The target is small ribosomal subunit protein bS6 from an Elusimicrobiota bacterium.

Target sequence: MVQFESTFICSPQLPPEKIDEIVERVKKLLAQEKAEITLLQKIGLKKLAYPIKHQREGFYVYLEFSGPPETANLLANLFRVLDGVIRYLTVRAGKKSLSPKSSEEVKTDGQS

Starting nanobody, numbered sequentially along the chain: EVQLVESGGGLVQAGGSLRLSCVASGIIIDINTLAWYRQPPGNERDWVATIGQDATSYADSVKGRFTVSRDNAKNTLYLQMNSLEPEDTATYYCWDYNRSIWGQGTLVTVSS

The two are predicted to dock like this:
């Protein structure tokens, strides 16, 4: 299991219930992949670092989850096809976020 | 009991101004993301403006004419509408993204 951080940004023009629907689609995908969401926050409206499709603001949603390594690609594929998601980024969290308390962790073969 | 109640609608001539209010009861709005939507007669609800903790965003059709704001002490969301046009005629609704609730709406009619 790998720890991920994901941020996706929705257009403020969406019908308001659509943001909740997108969140539910994300939850369903992660549950299907046996991933576990450890945090999900509707951050709210924030300024974009640069305009996207004439918008200078977007509705930010942030989540942290633990799942199989391939889960990030599946999530990215979902975001690519969802109308109203204007930007997304999923990154692997640092190993120290999930690491046991040891200074030198060496993993042999196997799934973690 | 949690409610959003809009007021301040009415009849106004083109070029005029109007300020709408949305009073929240049972909700503390200071960190919420809140929005105004409008429904022209016979049409779907359209996004007007959104206010988050530190950002605002506007539909292109209202930029420069409408200003969204809030007064956290009064638990009230405002929409200042200037340079009104007949196309602004609609029932105006407030929306709270954090609670996923609508107000009941207030009618604005702009005559030419």
């Amino acid at each position: 299991m790998v720890q991920f951080e994901s941020t996706f940004i929705c257009s403020p023009q969406l019908p308001p219930e659509k943001i909740d629907e997108i969140v539910e689609r994300v939850k369903k995908l992660l549950a299907q992949e046996k991933a576990e969401i450890t945090l999900l926050q509707k951050i709210g409206l924030k300024k974009l670092a640069y305009p996207i499709k004439h918008q200078r603001e977007g509705f930010y949603v942030y989540l942290e989850f633990s799942g199989p390594p391939e889960t990030a690609n599946l999530l990215a594929n979902l975001f690519r096809v969802l109308d109203g998601v204007i930007r997304y980024l999923t990154v692997r969290a640092g190993k120290k976020s999930l690491s046991p308390k040891s200074s030198e962790e060496v993993k042999t073969d196997g799934q973690s | 009991e949690v409610q959003l109640v809009e007021s301040g609608g009415g009849l106004v001539q083109a070029g005029g101004s109007l300020r709408l209010s949305c009073v929240a009861s049972g909700i503390i709005i200071d960190i919420n993301t809140l929005a105004w939507y409008r429904q022209p007669p016979g049409n779907e609800r359209d996004w007007v403006a959104t206010i988050g903790q530190d950002a605002t965003s506007y539909a292109d059709s209202v930029k420069g004419r409408f200003t969204v704001s809030r007064d956290n002490a009064k638990n009230t969301l405002y929409l200042q509408m200037n340079s009104l046009e007949p196309e602004d005629t609609a029932t105006y609704y407030c929306w709270d993204y954090n609670r996923s609730i609508w107000g009941q709406g207030t009618l604005v009619t702009v005559s030419s």

Every structure here is a computer model, and every verdict on binding is calculated from such a model rather than measured.

What does the replacement Y97→F do in the nanobody's CDR3?

Result: Predicted binding is improved, and this design becomes the template for the next step. Tyrosine lies against target P16, I19 and F59. Phenylalanine trades P16 for K42 and G44 and keeps the backbone hydrogen bond to K42. Losing the hydroxyl may help the ring settle into this largely nonpolar patch. The binder's Y37 also switches its hydrogen bonding from target L14 to E17.

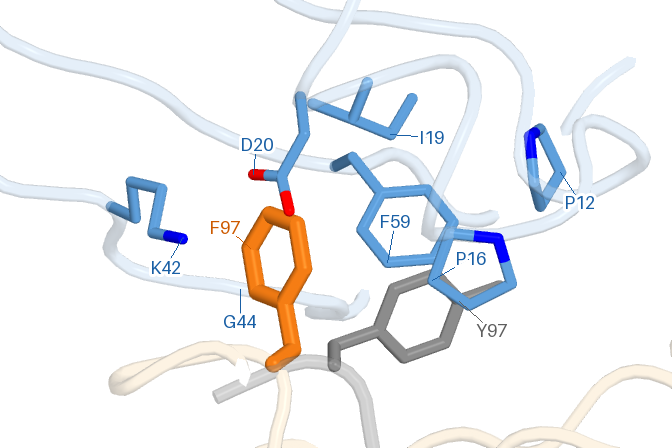
Y97→F beside target P16, I19, K42, G44 and F59, with the old side chain gray, the new one orange and target residues blue. Here and below, any dashes link polar atoms that lie close in one sampled model; the text follows the consensus of the predictions, so the two can differ.

How does F97→V fare at the same position?

Result: Computed binding goes down, so F97 stays. Valine keeps the backbone hydrogen bond and touches target P16 and F59, but no longer packs against I19, K42 or G44. It is nonpolar too, but probably too short to cover the patch.

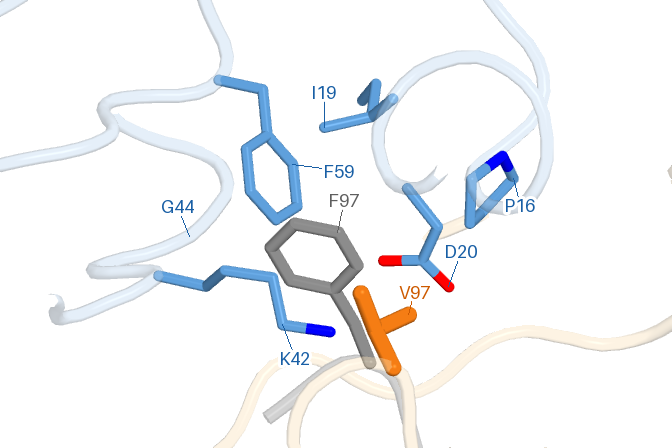
F97→V with target P16, I19, K42, G44 and F59.

What about N98→Q, next door in CDR3?

Result: The calculation favors it, and Q98 joins the template. Asparagine hydrogen-bonds to the backbone of target K42, while glutamine reaches the backbone of I43 as well. The extra methylene seems to place the amide better along this target strand.

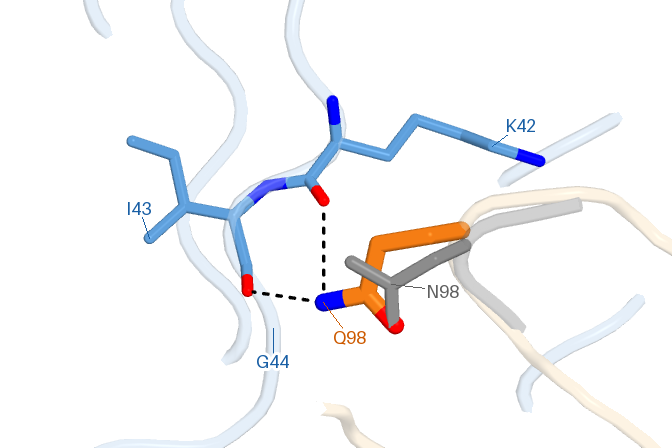
N98→Q beside target K42, I43 and G44.

What happens with T33→S and A35→G in CDR1, plus T50→V and D54→N in CDR2?

Result: The modelled interface deteriorates sharply, and the set is dropped. S33 preserves the hydrogen bond to the target's L45 backbone, and G35 gives up only a faint touch on P16. V50 holds target L45 and F59 but loses P16, while N54 loses aspartate's backbone hydrogen bond to target K47 and nearly all contact with it. No single replacement can be blamed.

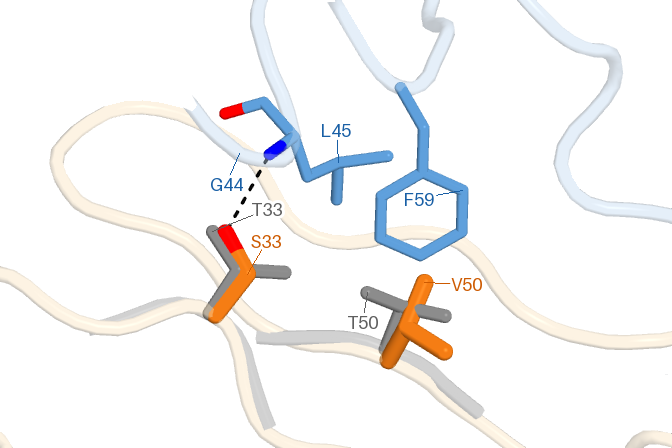
T33→S and T50→V near target G44, L45 and F59, with the old binder laid onto the new pose.

How do I29→N in CDR1, A55→T in CDR2, and F97→W and S100→R in CDR3 work together?

Result: Predicted binding is greatly reduced, leaving the template as it was. Position 29 stays off the target, and T55 exchanges target E57 for K47. As the pose shifts, W97 loses the contacts with target K42 and G44. Serine 100 hydrogen-bonds to both D20 and K42 on the target; arginine forms a salt bridge with D20 but brings positive charge close to K42, which may offset the gain.

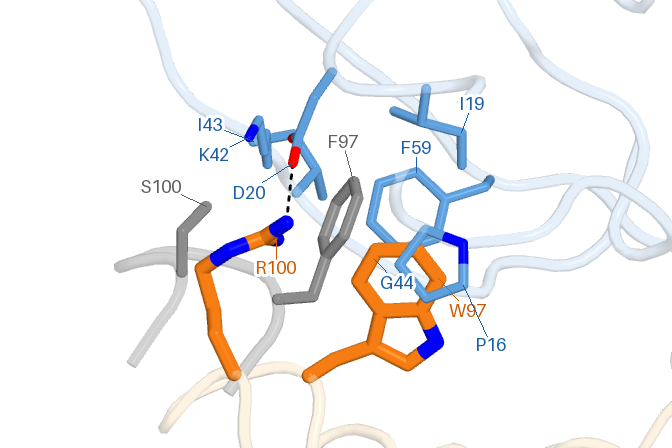
F97→W and S100→R near target I19, D20, K42 and F59.

What comes of G52→W and D54→S in CDR2, with Q98→E in CDR3?

Result: The calculation strongly disfavors the set, finding no reliable binding arrangement, and it is discarded. In the template, G52 grazes target L45, so tryptophan may not fit. Serine removes the negative charge beside target K47, and glutamate cannot donate hydrogen bonds to the target backbone as Q98 can. Any of these could contribute.

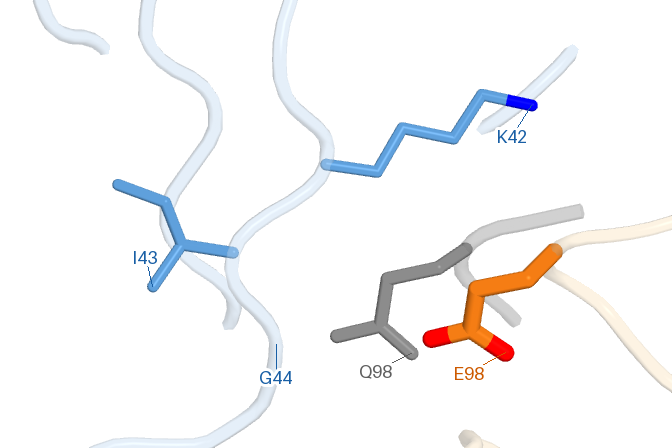
Q98→E with target K42, I43 and G44.

What is the effect of D54→E alone?

Result: Computed binding falls, and aspartate is retained. D54 rests against target K47 and hydrogen-bonds to its backbone, whereas glutamate hardly meets it. The binder's Q98 also loses its hydrogen bonds to target K42 and I43. Since the charge is the same, side-chain length appears to matter here.

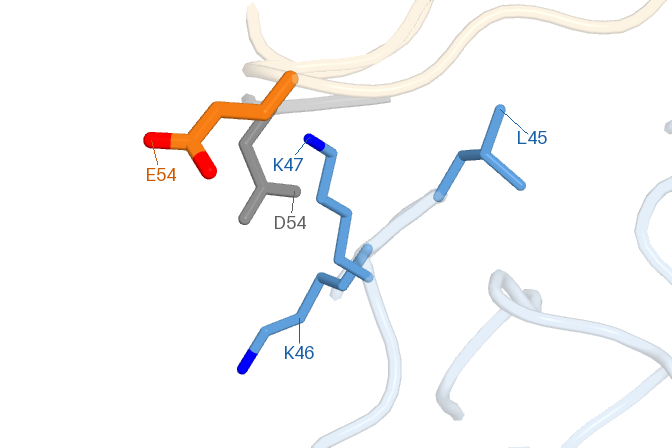
D54→E beside target L45, K46 and K47.

Where do D54→N, S57→H and Y58→D in CDR2, with F97→G in CDR3, lead?

Result: The modelled interface deteriorates badly, and none is kept. N54 again slips away from target K47. H57 gives up serine's hydrogen bonds to target P12 and Q13 for one to E57, and D58 loses a marginal touch on Q13. G97 retains the backbone hydrogen bond to target K42 but none of the ring's packing, plausibly a major cost given the valine result.

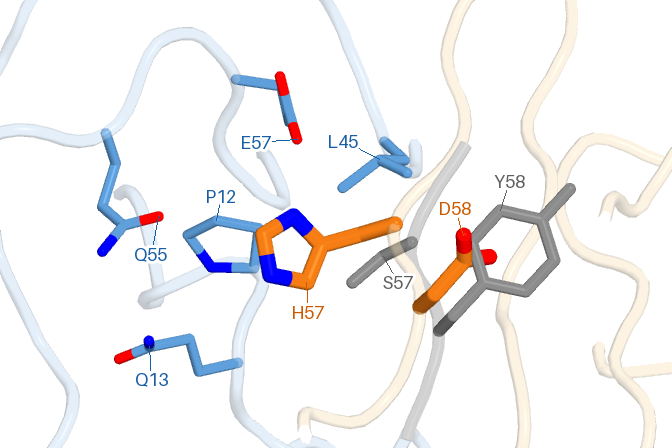
S57→H and Y58→D near target P12, Q13 and E57.

How does the design respond to T50→D, G52→Y and D54→T in CDR2, plus F97→W?

Result: Computed binding drops steeply, with no dependable pose, so the template stands. Aspartate puts a charge where T50 meets the nonpolar target residues P16, L45 and F59. Tyrosine adds bulk near L45, and threonine removes the acid beside target K47. Without a pose, the part played by W97 cannot be read.

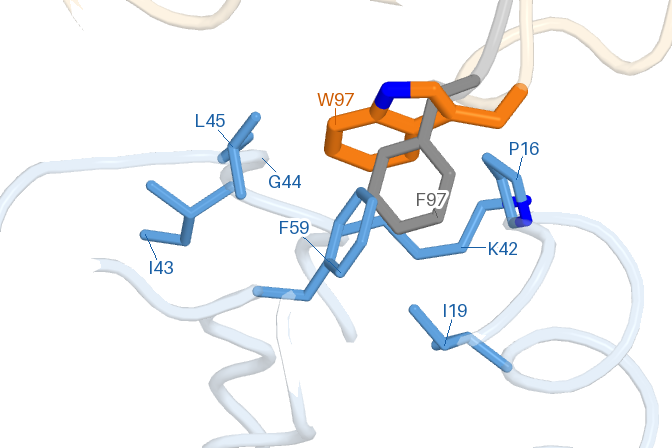
F97→W near target P16, I19, K42 and F59, with the variant laid onto the earlier design's pose.

What does G52→F do by itself?

Result: It is strongly disfavored by the calculation, and glycine stays. This replacement alone leaves the model unable to place the binder with confidence. Glycine's slight contact with target L45 is evidently no invitation to add a ring: either space is lacking or CDR2 needs glycine's backbone freedom. That could also account for the earlier sets that changed G52.

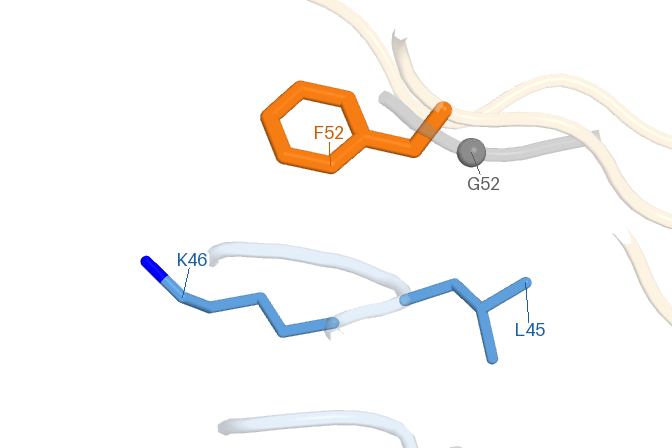
G52→F next to target L45 and K46.

What follows from I31→E in CDR1, S57→Y in CDR2 and F97→W in CDR3?

Result: Predicted binding is improved, and all three enter the template. Position 31 makes no lasting contact before or after. Y57 replaces serine's hydrogen bonds to target P12 and Q13 with one to E57, and spreads across P12, L45 and E57. W97 keeps phenylalanine's contacts, reaches target V61 and hydrogen-bonds to D20, presumably through its ring NH. The credit cannot be divided, but tryptophan can evidently be accommodated, despite its earlier company.

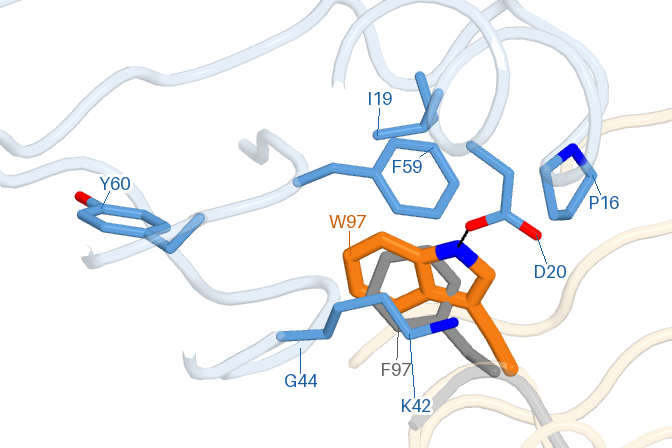
F97→W among target P16, I19, D20, K42, G44 and F59.

What does Y57→F change in CDR2?

Result: Predicted binding is essentially unchanged, and the template keeps tyrosine. Phenylalanine covers the same target residues, P12, L45 and E57, but cannot make the hydrogen bond to E57. The hydroxyl therefore seems to add little beyond the ring's packing.

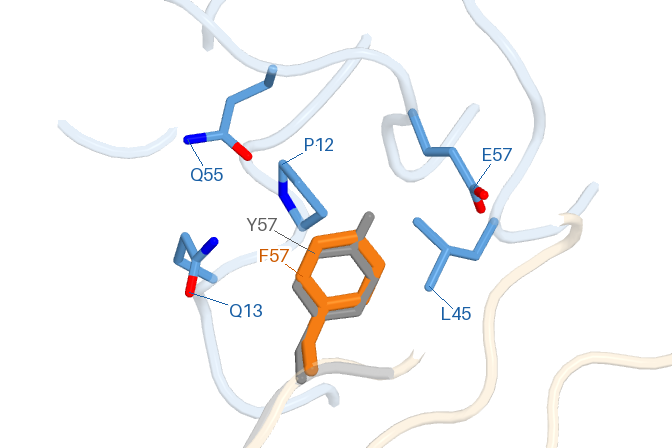
Y57→F with target P12, L45 and E57.

How about A35→L in CDR1, with G52→R and Y57→D in CDR2?

Result: The calculation strongly disfavors this set, which yields no trustworthy pose and is set aside. Leucine enlarges a residue that only brushes target P16, and arginine takes away the sensitive glycine. Aspartate swaps a packed ring for a negative charge near target E57, where repulsion is likely.

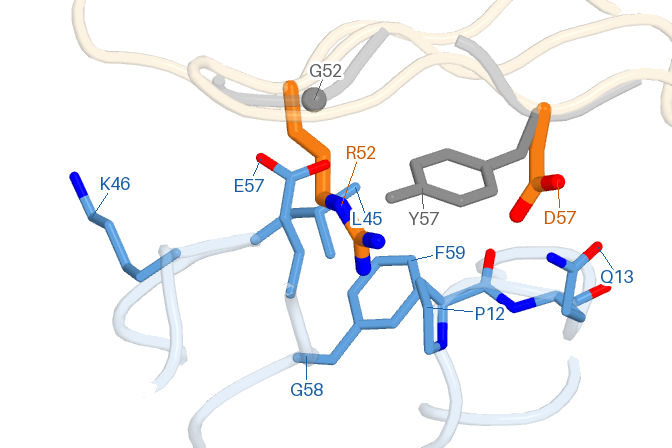
Y57→D and G52→R near target P12, L45 and E57, with the variant laid onto the earlier design's pose.

What do E31→S and L34→T in CDR1, with G52→Y and Q53→R in CDR2, bring?

Result: Computed binding goes far down, no convincing complex emerges, and the template is unaltered. Positions 31 and 34 have no steady hold on the target to lose. Q53 lies against target K46 and K47, which may repel arginine, though losing G52 could be explanation enough.

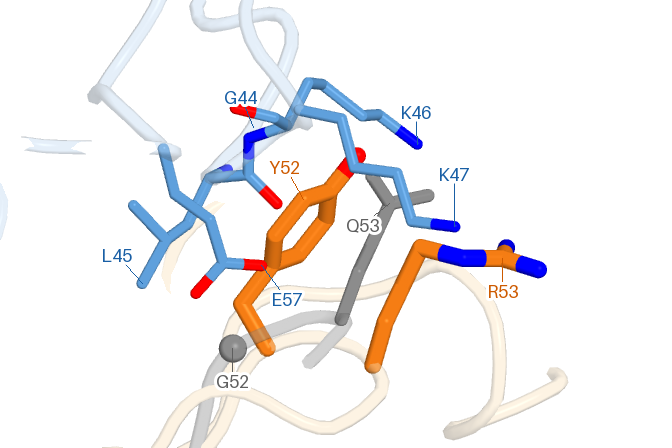
Q53→R and G52→Y near target L45, K46 and K47, with the variant laid onto the earlier design's pose.

What happens with I51→R, Q53→E and Y57→F in CDR2, plus W95→K in CDR3?

Result: The modelled interface improves, and all four are carried forward. E53 keeps glutamine's contacts with target K46, K47 and E57 and adds a backbone-to-backbone hydrogen bond with L45. Its negative charge may suit the lysines. R51, like isoleucine, only skims target L45, and F57 packs as tyrosine does, without the hydrogen bond. K95 gives up packing on target P16 and barely reaches D20. E53 is a plausible source of the gain, but is not tested alone.

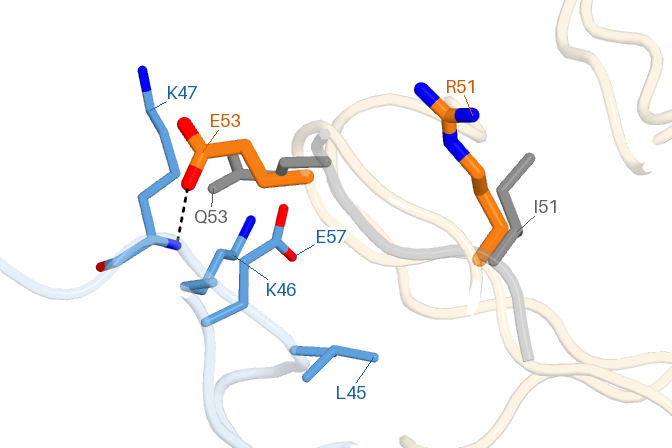
Q53→E and I51→R beside target L45, K46, K47 and E57.

How do E53→Q, D54→S and A55→T in CDR2 fare alongside W97→Y?

Result: Predicted binding is much reduced, so all are rejected. Q53 loses the backbone pairing with target L45, and S54 loses the salt bridge that D54 now makes with target K47. T55 keeps alanine's backbone hydrogen bond to target E57. Y97 hydrogen-bonds to the target's P16 backbone and still touches F59, but lets go of I19, D20, K42 and G44. Both loops lose contacts, and either could be responsible.

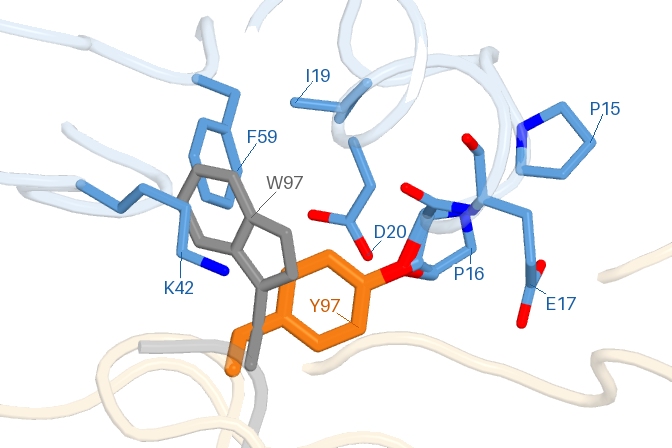
W97→Y with target P16, I19, D20, K42 and F59.

What is the effect of D30→E in CDR1, G52→E in CDR2 and Q98→L in CDR3?

Result: Computed binding falls sharply, with no credible pose, and the template is retained. D30 has only a glancing contact with target K46. Leucine cannot make Q98's hydrogen bond to the target's I43 backbone, and glutamate displaces G52, as in other variants that lose their pose.

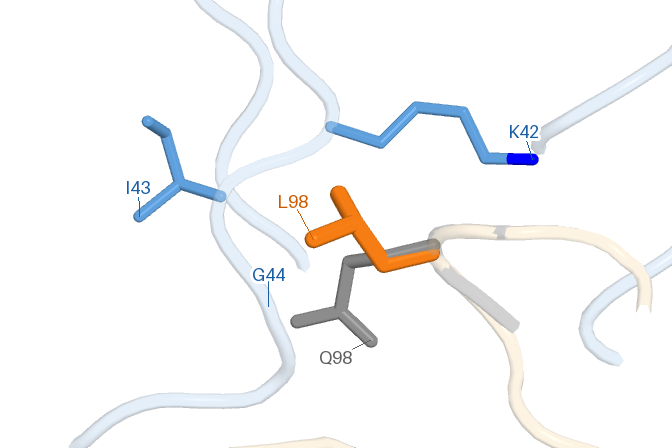
Q98→L near target K42, I43 and G44, with the variant laid onto the earlier design's pose.

What does F57→L do in CDR2?

Result: The calculation disfavors it, and phenylalanine stays. Leucine still meets target P12 and L45 but trades E57 for F59. The binder's E53 gains a salt bridge with target K46 while losing its packing there and its hydrogen bond to the K47 backbone. A flat ring may support this loop better than a branched chain.

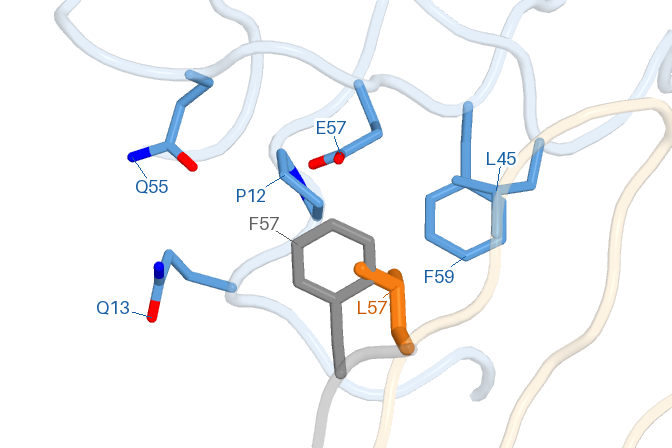
F57→L among target P12, L45, E57 and F59.

The best design overall carries I31→E, I51→R, Q53→E, S57→F, W95→K, Y97→W and N98→Q. Its interface is modelled with confidence, and its predicted binding is far better than at the start.

Final sequence: EVQLVESGGGLVQAGGSLRLSCVASGIIIDENTLAWYRQPPGNERDWVATRGEDATFYADSVKGRFTVSRDNAKNTLYLQMNSLEPEDTATYYCKDWQRSIWGQGTLVTVSS

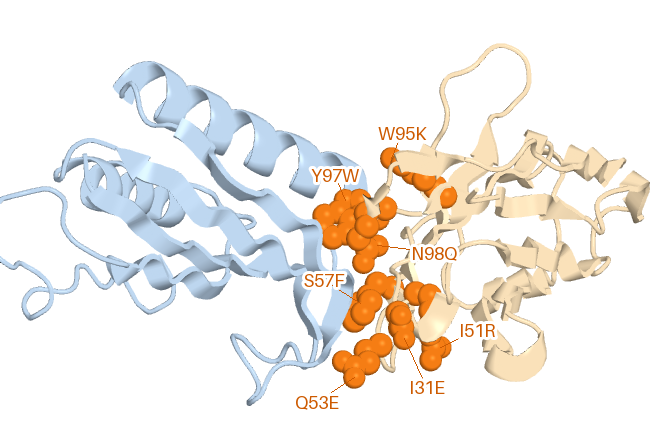
The final complex, with the target pale blue, the binder pale orange and side chains that differ from the start as orange spheres.

For this target, the predictions favor a large aromatic residue at binder position 97, phenylalanine or tryptophan, covering target I19, K42, G44 and F59. Beside it they favor glutamine at 98, bonding to the target backbone around I43. Binder Y37 and W47 cover the target's P15 to E17 stretch, while T33 and T50 meet L45, though none of these is varied alone.

In CDR2, the predictions favor glycine at 52, aspartate at 54 against target K47, and phenylalanine or tyrosine at 57 over target P12, L45 and E57. Glutamate at 53 fits beside target K46 and K47, but its support comes only from combined replacements. The changes to avoid, on these calculations, are adding bulk at 52, lengthening the acid at 54, and swapping the rings at 57 or 97 for smaller aliphatic side chains.